Mutating an antibody Fv against acyl carrier protein

The target was a bacterial acyl carrier protein: MNDNEVIALIKEALDEVAPGKSAEVTLANMDMKIRDLAIDSVVTMEMVGVIEERLNTTFPDEDLAQVSKLSDLAKLIRSAS

The starting Fv, numbered sequentially along each chain: VH: QVQLVQSGAEVKKPGSSVKVSCKASGGTLRLGVLSWVRQAPGQGLEWMGWIKQVAGKTNYAQKFQGRVIITADESSNTAYMELNSLKSEDTAVYYCAKNKLLRDGGRSGGRVNVFDIWGQGTMVTVSS VL: DIVLTQTPLSLPVSLGDQASISCRSSQSLVDSKGNTLLHWYLQKPGQSPKLLIYKVSERFSGVPDRFSGSGSGTDFTLKISRVEAEDLGVYFCSQINSSNRATFGAGTKLELK

A model of the two together, with the target as the first chain:
Amino acid sequence: MNDNEVIALIKEALDEVAPGKSAEVTLANMDMKIRDLAIDSVVTMEMVGVIEERLNTTFPDEDLAQVSKLSDLAKLIRSAS
Amino acid sequence: QVQLVQSGAEVKKPGSSVKVSCKASGGTLRLGVLSWVRQAPGQGLEWMGWIKQVAGKTNYAQKFQGRVIITADESSNTAYMELNSLKSEDTAVYYCAKNKLLRDGGRSGGRVNVFDIWGQGTMVTVSS
Amino acid sequence: DIVLTQTPLSLPVSLGDQASISCRSSQSLVDSKGNTLLHWYLQKPGQSPKLLIYKVSERFSGVPDRFSGSGSGTDFTLKISRVEAEDLGVYFCSQINSSNRATFGAGTKLELK
């Protein structure tokens, strides 16, 4: 997946679980920490679940534990897709 | 809702090949997994393989390895299954089926892979 | 690959009967998180298969509550409390593993006596 496709997937998942937050996800701010989206850990894991559903994959918990920035999530999406 | 429409029935001779198409509407085949499953007359279901279009990956059942080729065309939102060196026992209805990962809430809930949406099936008859 | 064995292969019933179909797996279907990955499909005459029950006992959307699933590990059962005409067809148990490789039982044909 290219950068624009990865961003589109993240934005789509975020729109499903936290409408109004996806505007902050851009190619220019991929170093942004996911917690700075002001969503709690339950909503964050729901967002990850939507991504997993779309990719038809399950991310290992140990790999998810290493995800703090949008760029970390993007890297995980590419490795699993 | 995604819908899958397959190409029409085919009659083939032993030793030939068949290529069945599966066109999606209402969603893309680019993400996720699309499988091919066949059913011989009066018999059960037999998984043949899958394609992950974005990853450029396929996975085939051992029985079909070397005879089956699963491809996809992004521009037409269509997947294809080609089965080579046809034999009479390849007479079957061939289905495309979209895999879906069901979630019971969050990541901690039960997540299971199922076949959610099926094409209508394509009858392929192999006769001498 | 995992082998799923269904019994019976044919189940003649009268409308209103209770029906019970068994599926046995050659190995445990419990994943590393404790989920049991056994599913049931119904194929009505002339139709494609449709998901009925997933994860042993969870009814898919729109499935009537007369359908119930149970079991653990390797032994699973599908029950229909009162068979209706629209329930006739072939029932398949199925599993899909973490590599998206699938297997199916041979099927149980639910048919009128």

All structures and outcomes here reflect how a model pictured the interface, and none was measured at the bench.

The first design carried heavy-chain K100→R, at a CDR-H3 lysine that formed a salt bridge with the target's E53. It was a poorer predicted binder than the parent and was set aside. The complex could not be modelled with confidence. Since the charge was preserved, the bulkier guanidinium group may have been the problem.

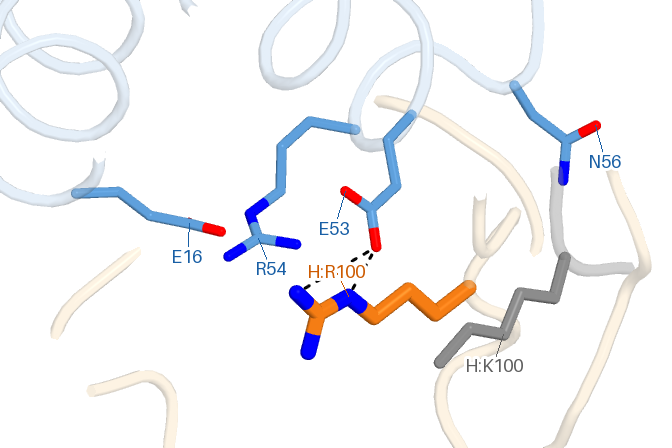
Heavy-chain K100→R near target E53, R54 and N56, with the old side chain gray, the new one orange and target residues blue. These views use one predicted model apiece and draw its polar contacts as dashes; a bond that most other predictions lack is treated as absent in the text.

Light-chain K33→G removed a CDR-L1 side chain that paired with target D61. Predicted affinity stayed about the same, and the parent was retained. The glycine made no stable contact, while light-chain N100 gained a hydrogen bond to target N56. Either that compensated, or the salt bridge was worth little, as exposed ones often are.

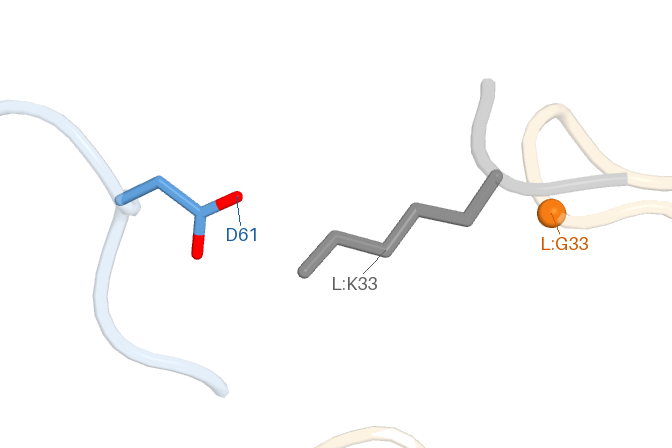
Light-chain K33→G with target D61.

Heavy-chain L31→Y replaced a CDR-H1 leucine resting against target M1. This was expected to hurt considerably and was dropped. No reliable binding geometry emerged, so the contacts offered no explanation.

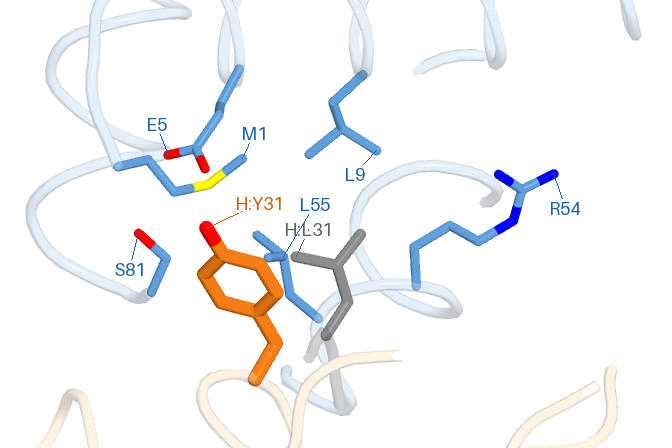
Heavy-chain L31→Y among target M1, E5, L9 and R54.

Heavy-chain N99→L altered a CDR-H3 residue that only grazed target N56. Predicted affinity increased, and this design became the parent. The backbones of heavy-chain L99 and V33 now hydrogen-bonded to N56. Heavy-chain L31 also reached target R54 and heavy-chain R103 lay against target E53, although heavy-chain R107 lost its packing with target V48 and E52. Because the new bond at position 99 came from the main chain, leucine probably acted indirectly, by settling the loops around N56.

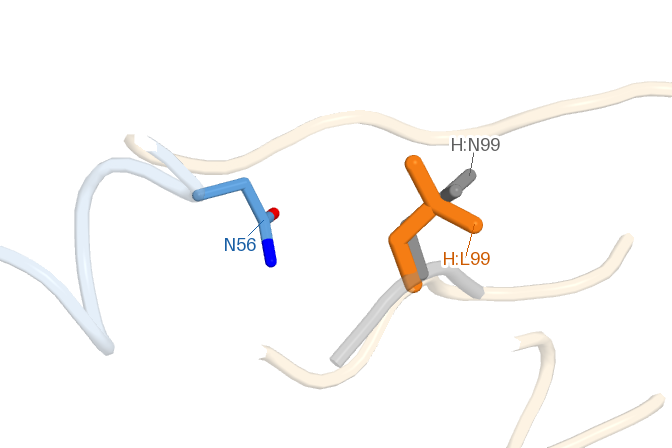
Heavy-chain N99→L beside target N56.

Heavy-chain L101→D/R103→Q changed CDR-H3 at a leucine that lay against target E52 and E53, and at an arginine that formed salt bridges with target E46 and E53 and covered G49. The pair was predicted to impair binding severely and was discarded. The model found no convincing arrangement. Adding a carboxylate and removing a positive charge beside these glutamates would plausibly be unfavorable, though the two effects could not be separated.

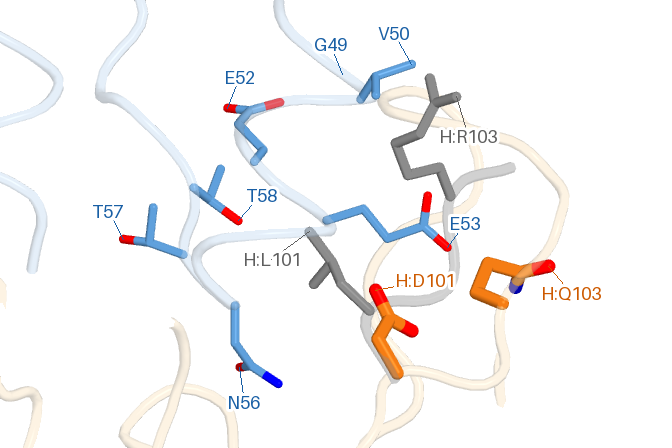
Heavy-chain L101→D/R103→Q with target G49, E52 and E53.

In heavy-chain V54→L/L99→S, the CDR-H2 valine had touched target M1, and the leucine had supplied its backbone bond to target N56. Predicted affinity decreased, so the parent stood. The new L54 reached both M1 and S81 of the target, but S99 only brushed N56. Heavy-chain V33 lost its bond to that residue, and heavy-chain N113 its bond to the N56 backbone. This fitted the idea that leucine at 99 organized the site better than a small polar residue, although V54→L may have contributed.

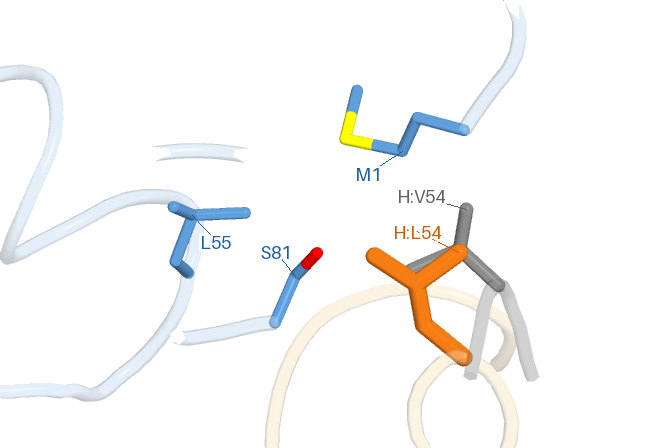
Heavy-chain V54→L near target M1, L55 and S81.

Heavy-chain V33→E/R111→T replaced the CDR-H1 valine that packed and hydrogen-bonded against target N56, along with a CDR-H3 arginine that paired with target E52 and leaned on T58. The result was a much poorer predicted binder and went no further. Its placement on the target was uncertain. Both mutations made the antibody more negative against an acidic partner, and either could have been responsible.

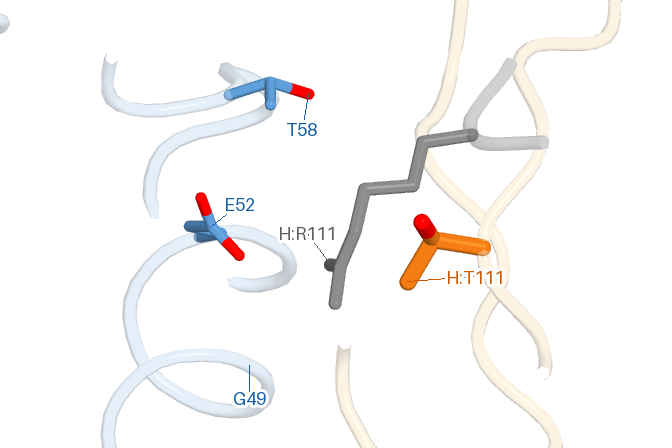
Heavy-chain R111→T with target G49, E52 and T58.

Next came heavy-chain G32→L/R103→E. The CDR-H1 glycine had shared a main-chain hydrogen bond with target R54, and the arginine had bridged target E46 and E53. The combination was expected to hurt and was not kept. L32 held no consistent contact, E103 sat close to the like-charged E53, and heavy-chain V33 again lost its bond to target N56. Charge repulsion and a displaced CDR-H1 backbone were both likely costs.

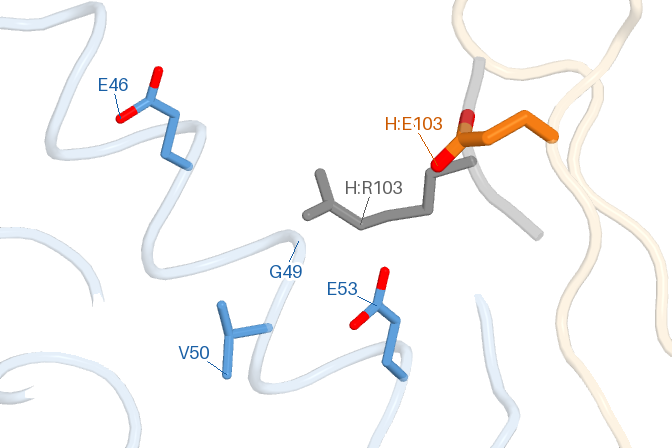
Heavy-chain R103→E facing target E46, G49, V50 and E53.

Heavy-chain L31→V/G32→Q mutated the leucine lying across target M1, R54 and L55, together with the glycine bonded to R54. Predicted affinity decreased sharply, leaving the parent in place. No trustworthy structure resulted. A shorter side chain at 31 may have given up packing, while any side chain at 32 may have strained the backbone.

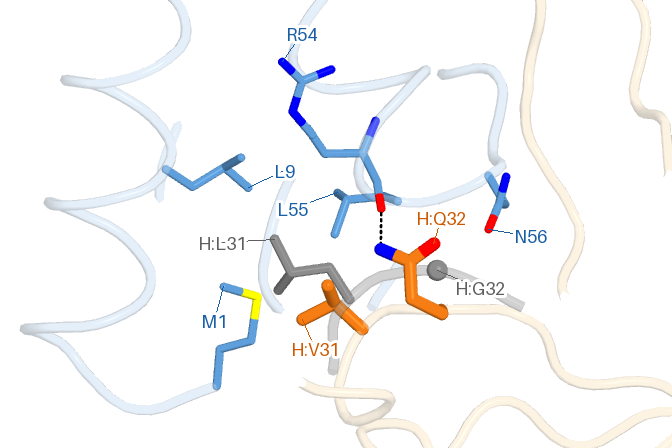
Heavy-chain L31→V/G32→Q near target M1, L9, R54 and L55.

Heavy-chain G32→S changed only that glycine, the main-chain partner of target R54. It was predicted to impair binding and was rejected. Serine made just glancing contact with target R54 and N56, and the hydrogen bond was gone. New contacts from heavy-chain K52 to target L55 and S81 did not make up for it. With even serine disfavored, the position probably needed the close approach or backbone angles that glycine allows.

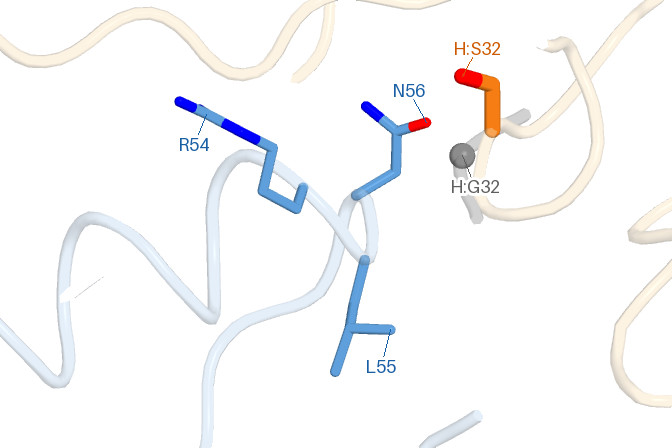
Heavy-chain G32→S beside target R54, L55 and N56.

Heavy-chain L31→W/A55→T enlarged the leucine on target M1, R54 and L55, and a CDR-H2 alanine that scarcely reached target S81. This was a better predicted binder and took over as the parent. The tryptophan spread across target M1, E5, A8, L9, E12 and R54 and hydrogen-bonded to E12, while T55 settled against S81. Heavy-chain V54 gained contact with target E5, and heavy-chain R30 lost its salt bridge there. The indole's broad face and NH donor seemed suited to this partly greasy, partly charged helical surface. Given the tyrosine result, aromatic bulk alone was unlikely to suffice, and the threonine may have shared the credit.

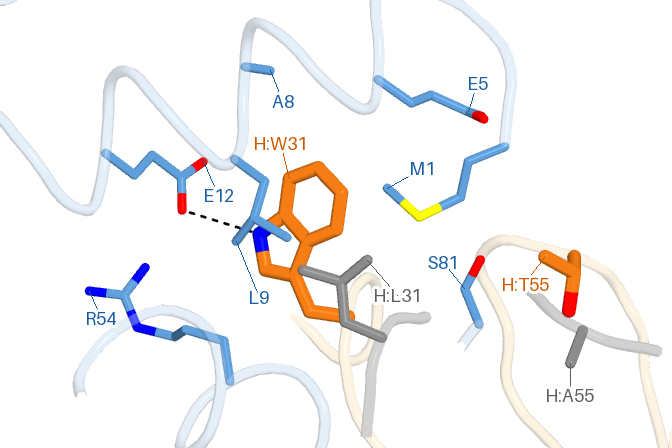
Heavy-chain L31→W/A55→T with target M1, E5, A8, L9, E12, R54 and S81.

Heavy-chain W31→F/L101→N exchanged that tryptophan, with its wide footprint and bond to target E12, and the leucine on target E52 and E53. These mutations were expected to hurt badly, and neither was adopted. Phenylalanine kept only target M1, L9 and R54 and had no donor for E12. Asparagine touched E53 but not E52. Both sites lost coverage, so the blame could not be assigned to one.

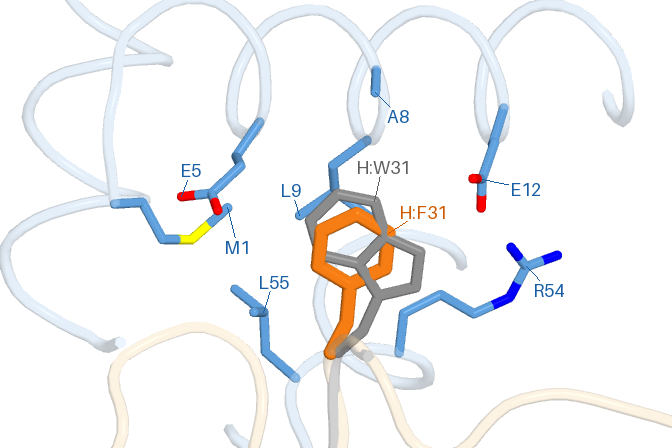
Heavy-chain W31→F against target M1, E5, A8, L9, E12 and R54.

Heavy-chain R30→S/R107→D replaced a CDR-H1 arginine that by now only skimmed target E5 and A8, and a much more engaged one in CDR-H3. R107 had formed salt bridges with target E52 and D61, bonded to the F59 backbone and packed against M45 and L64. Predicted affinity decreased steeply, and the parent was unchanged. The model could not place the antibody with any certainty. A short, acidic side chain between target carboxylates was the likelier cause, though it was not tested alone.

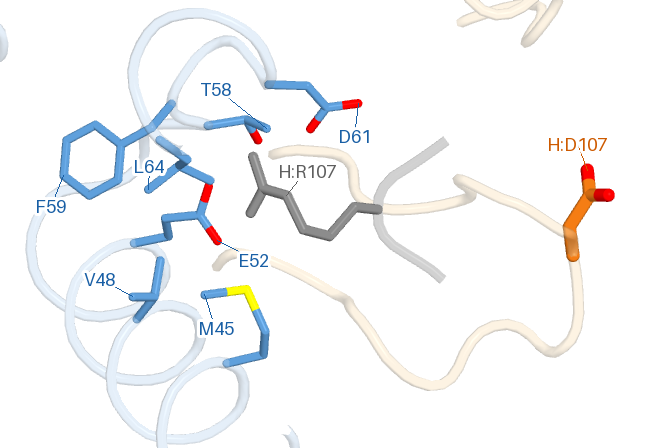
Heavy-chain R107→D, overlaid on the parent's pose, with target M45, E52, F59, D61 and L64.

Heavy-chain L102→I/light-chain N97→D involved residues in CDR-H3 and CDR-L3, neither in sustained contact with the target. The pair was predicted to improve binding and was carried forward as the parent. The new residues made no lasting contact either, so the interface did not explain the gain. An effect on loop shape was possible.

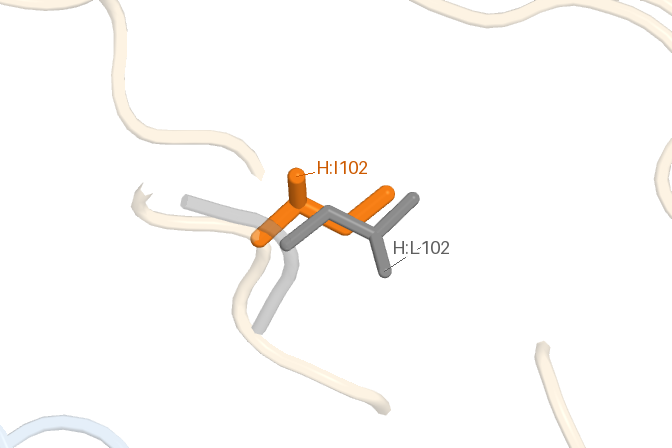
Heavy-chain L102→I, with no target residue close enough to be drawn.

Heavy-chain L101→M put a longer, more flexible side chain in place of the leucine on target E52 and E53. It was a poorer predicted binder and was not retained. Methionine kept E53 but left E52 for target N56 and T57. Meanwhile heavy-chain W31 lost its packing with target E5 and A8 and its bond to E12, suggesting that the whole antibody had shifted. Leucine's branched shape apparently fitted better than hydrophobicity alone could explain.

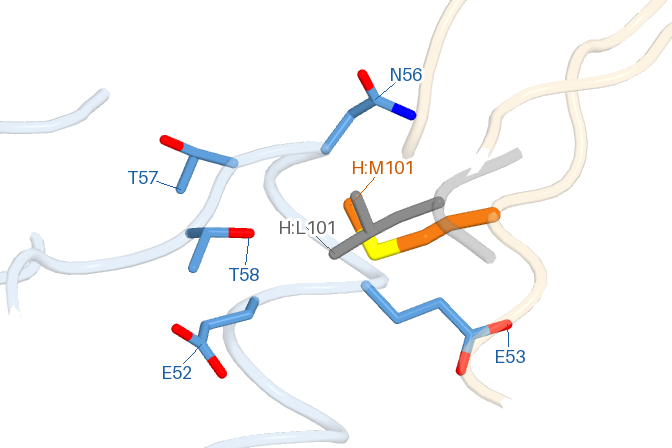
Heavy-chain L101→M among target E52, E53, N56 and T57.

The best design overall combined heavy-chain L31→W/A55→T/N99→L/L102→I with light-chain N97→D. It was a far better predicted binder than the starting Fv, with a confidently modelled interface.

Its sequence was: VH: QVQLVQSGAEVKKPGSSVKVSCKASGGTLRWGVLSWVRQAPGQGLEWMGWIKQVTGKTNYAQKFQGRVIITADESSNTAYMELNSLKSEDTAVYYCAKLKLIRDGGRSGGRVNVFDIWGQGTMVTVSS VL: DIVLTQTPLSLPVSLGDQASISCRSSQSLVDSKGNTLLHWYLQKPGQSPKLLIYKVSERFSGVPDRFSGSGSGTDFTLKISRVEAEDLGVYFCSQIDSSNRATFGAGTKLELK

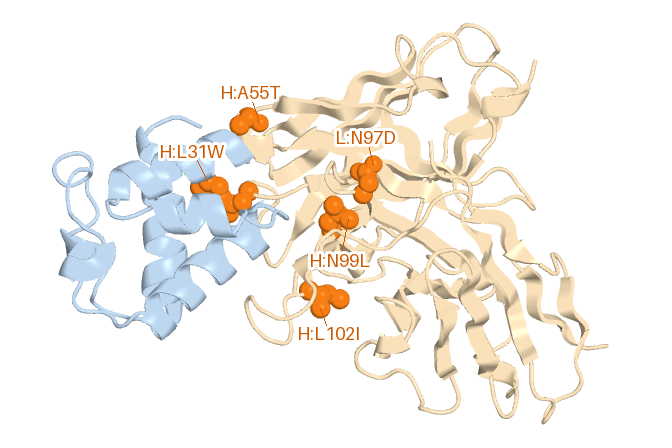
The final complex, with the target pale blue, the antibody pale orange and side chains that differ from the start as orange spheres.

For this target, the predictions favored a positively charged CDR-H3 facing the acidic patch of E46, E52, E53 and D61. That meant heavy-chain arginines at 103, 107 and 111, lysine rather than arginine at 100, and leucine at 101 lying across the target glutamates. Around target N56 they favored the hydrogen bonds made by heavy-chain V33, L99 and N113, with heavy-chain G32 left free to meet the target's R54 backbone. The target's first helix was best covered by tryptophan at heavy-chain 31, in a design that also placed heavy-chain T55 against target S81. The light-chain K33 salt bridge appeared dispensable.

The predictions argued against tyrosine at heavy-chain 31, a side chain at 32 and methionine at 101. They also disfavored designs that brought acidic residues to the target's carboxylates or removed the CDR-H3 arginines, although that evidence came only from paired mutations.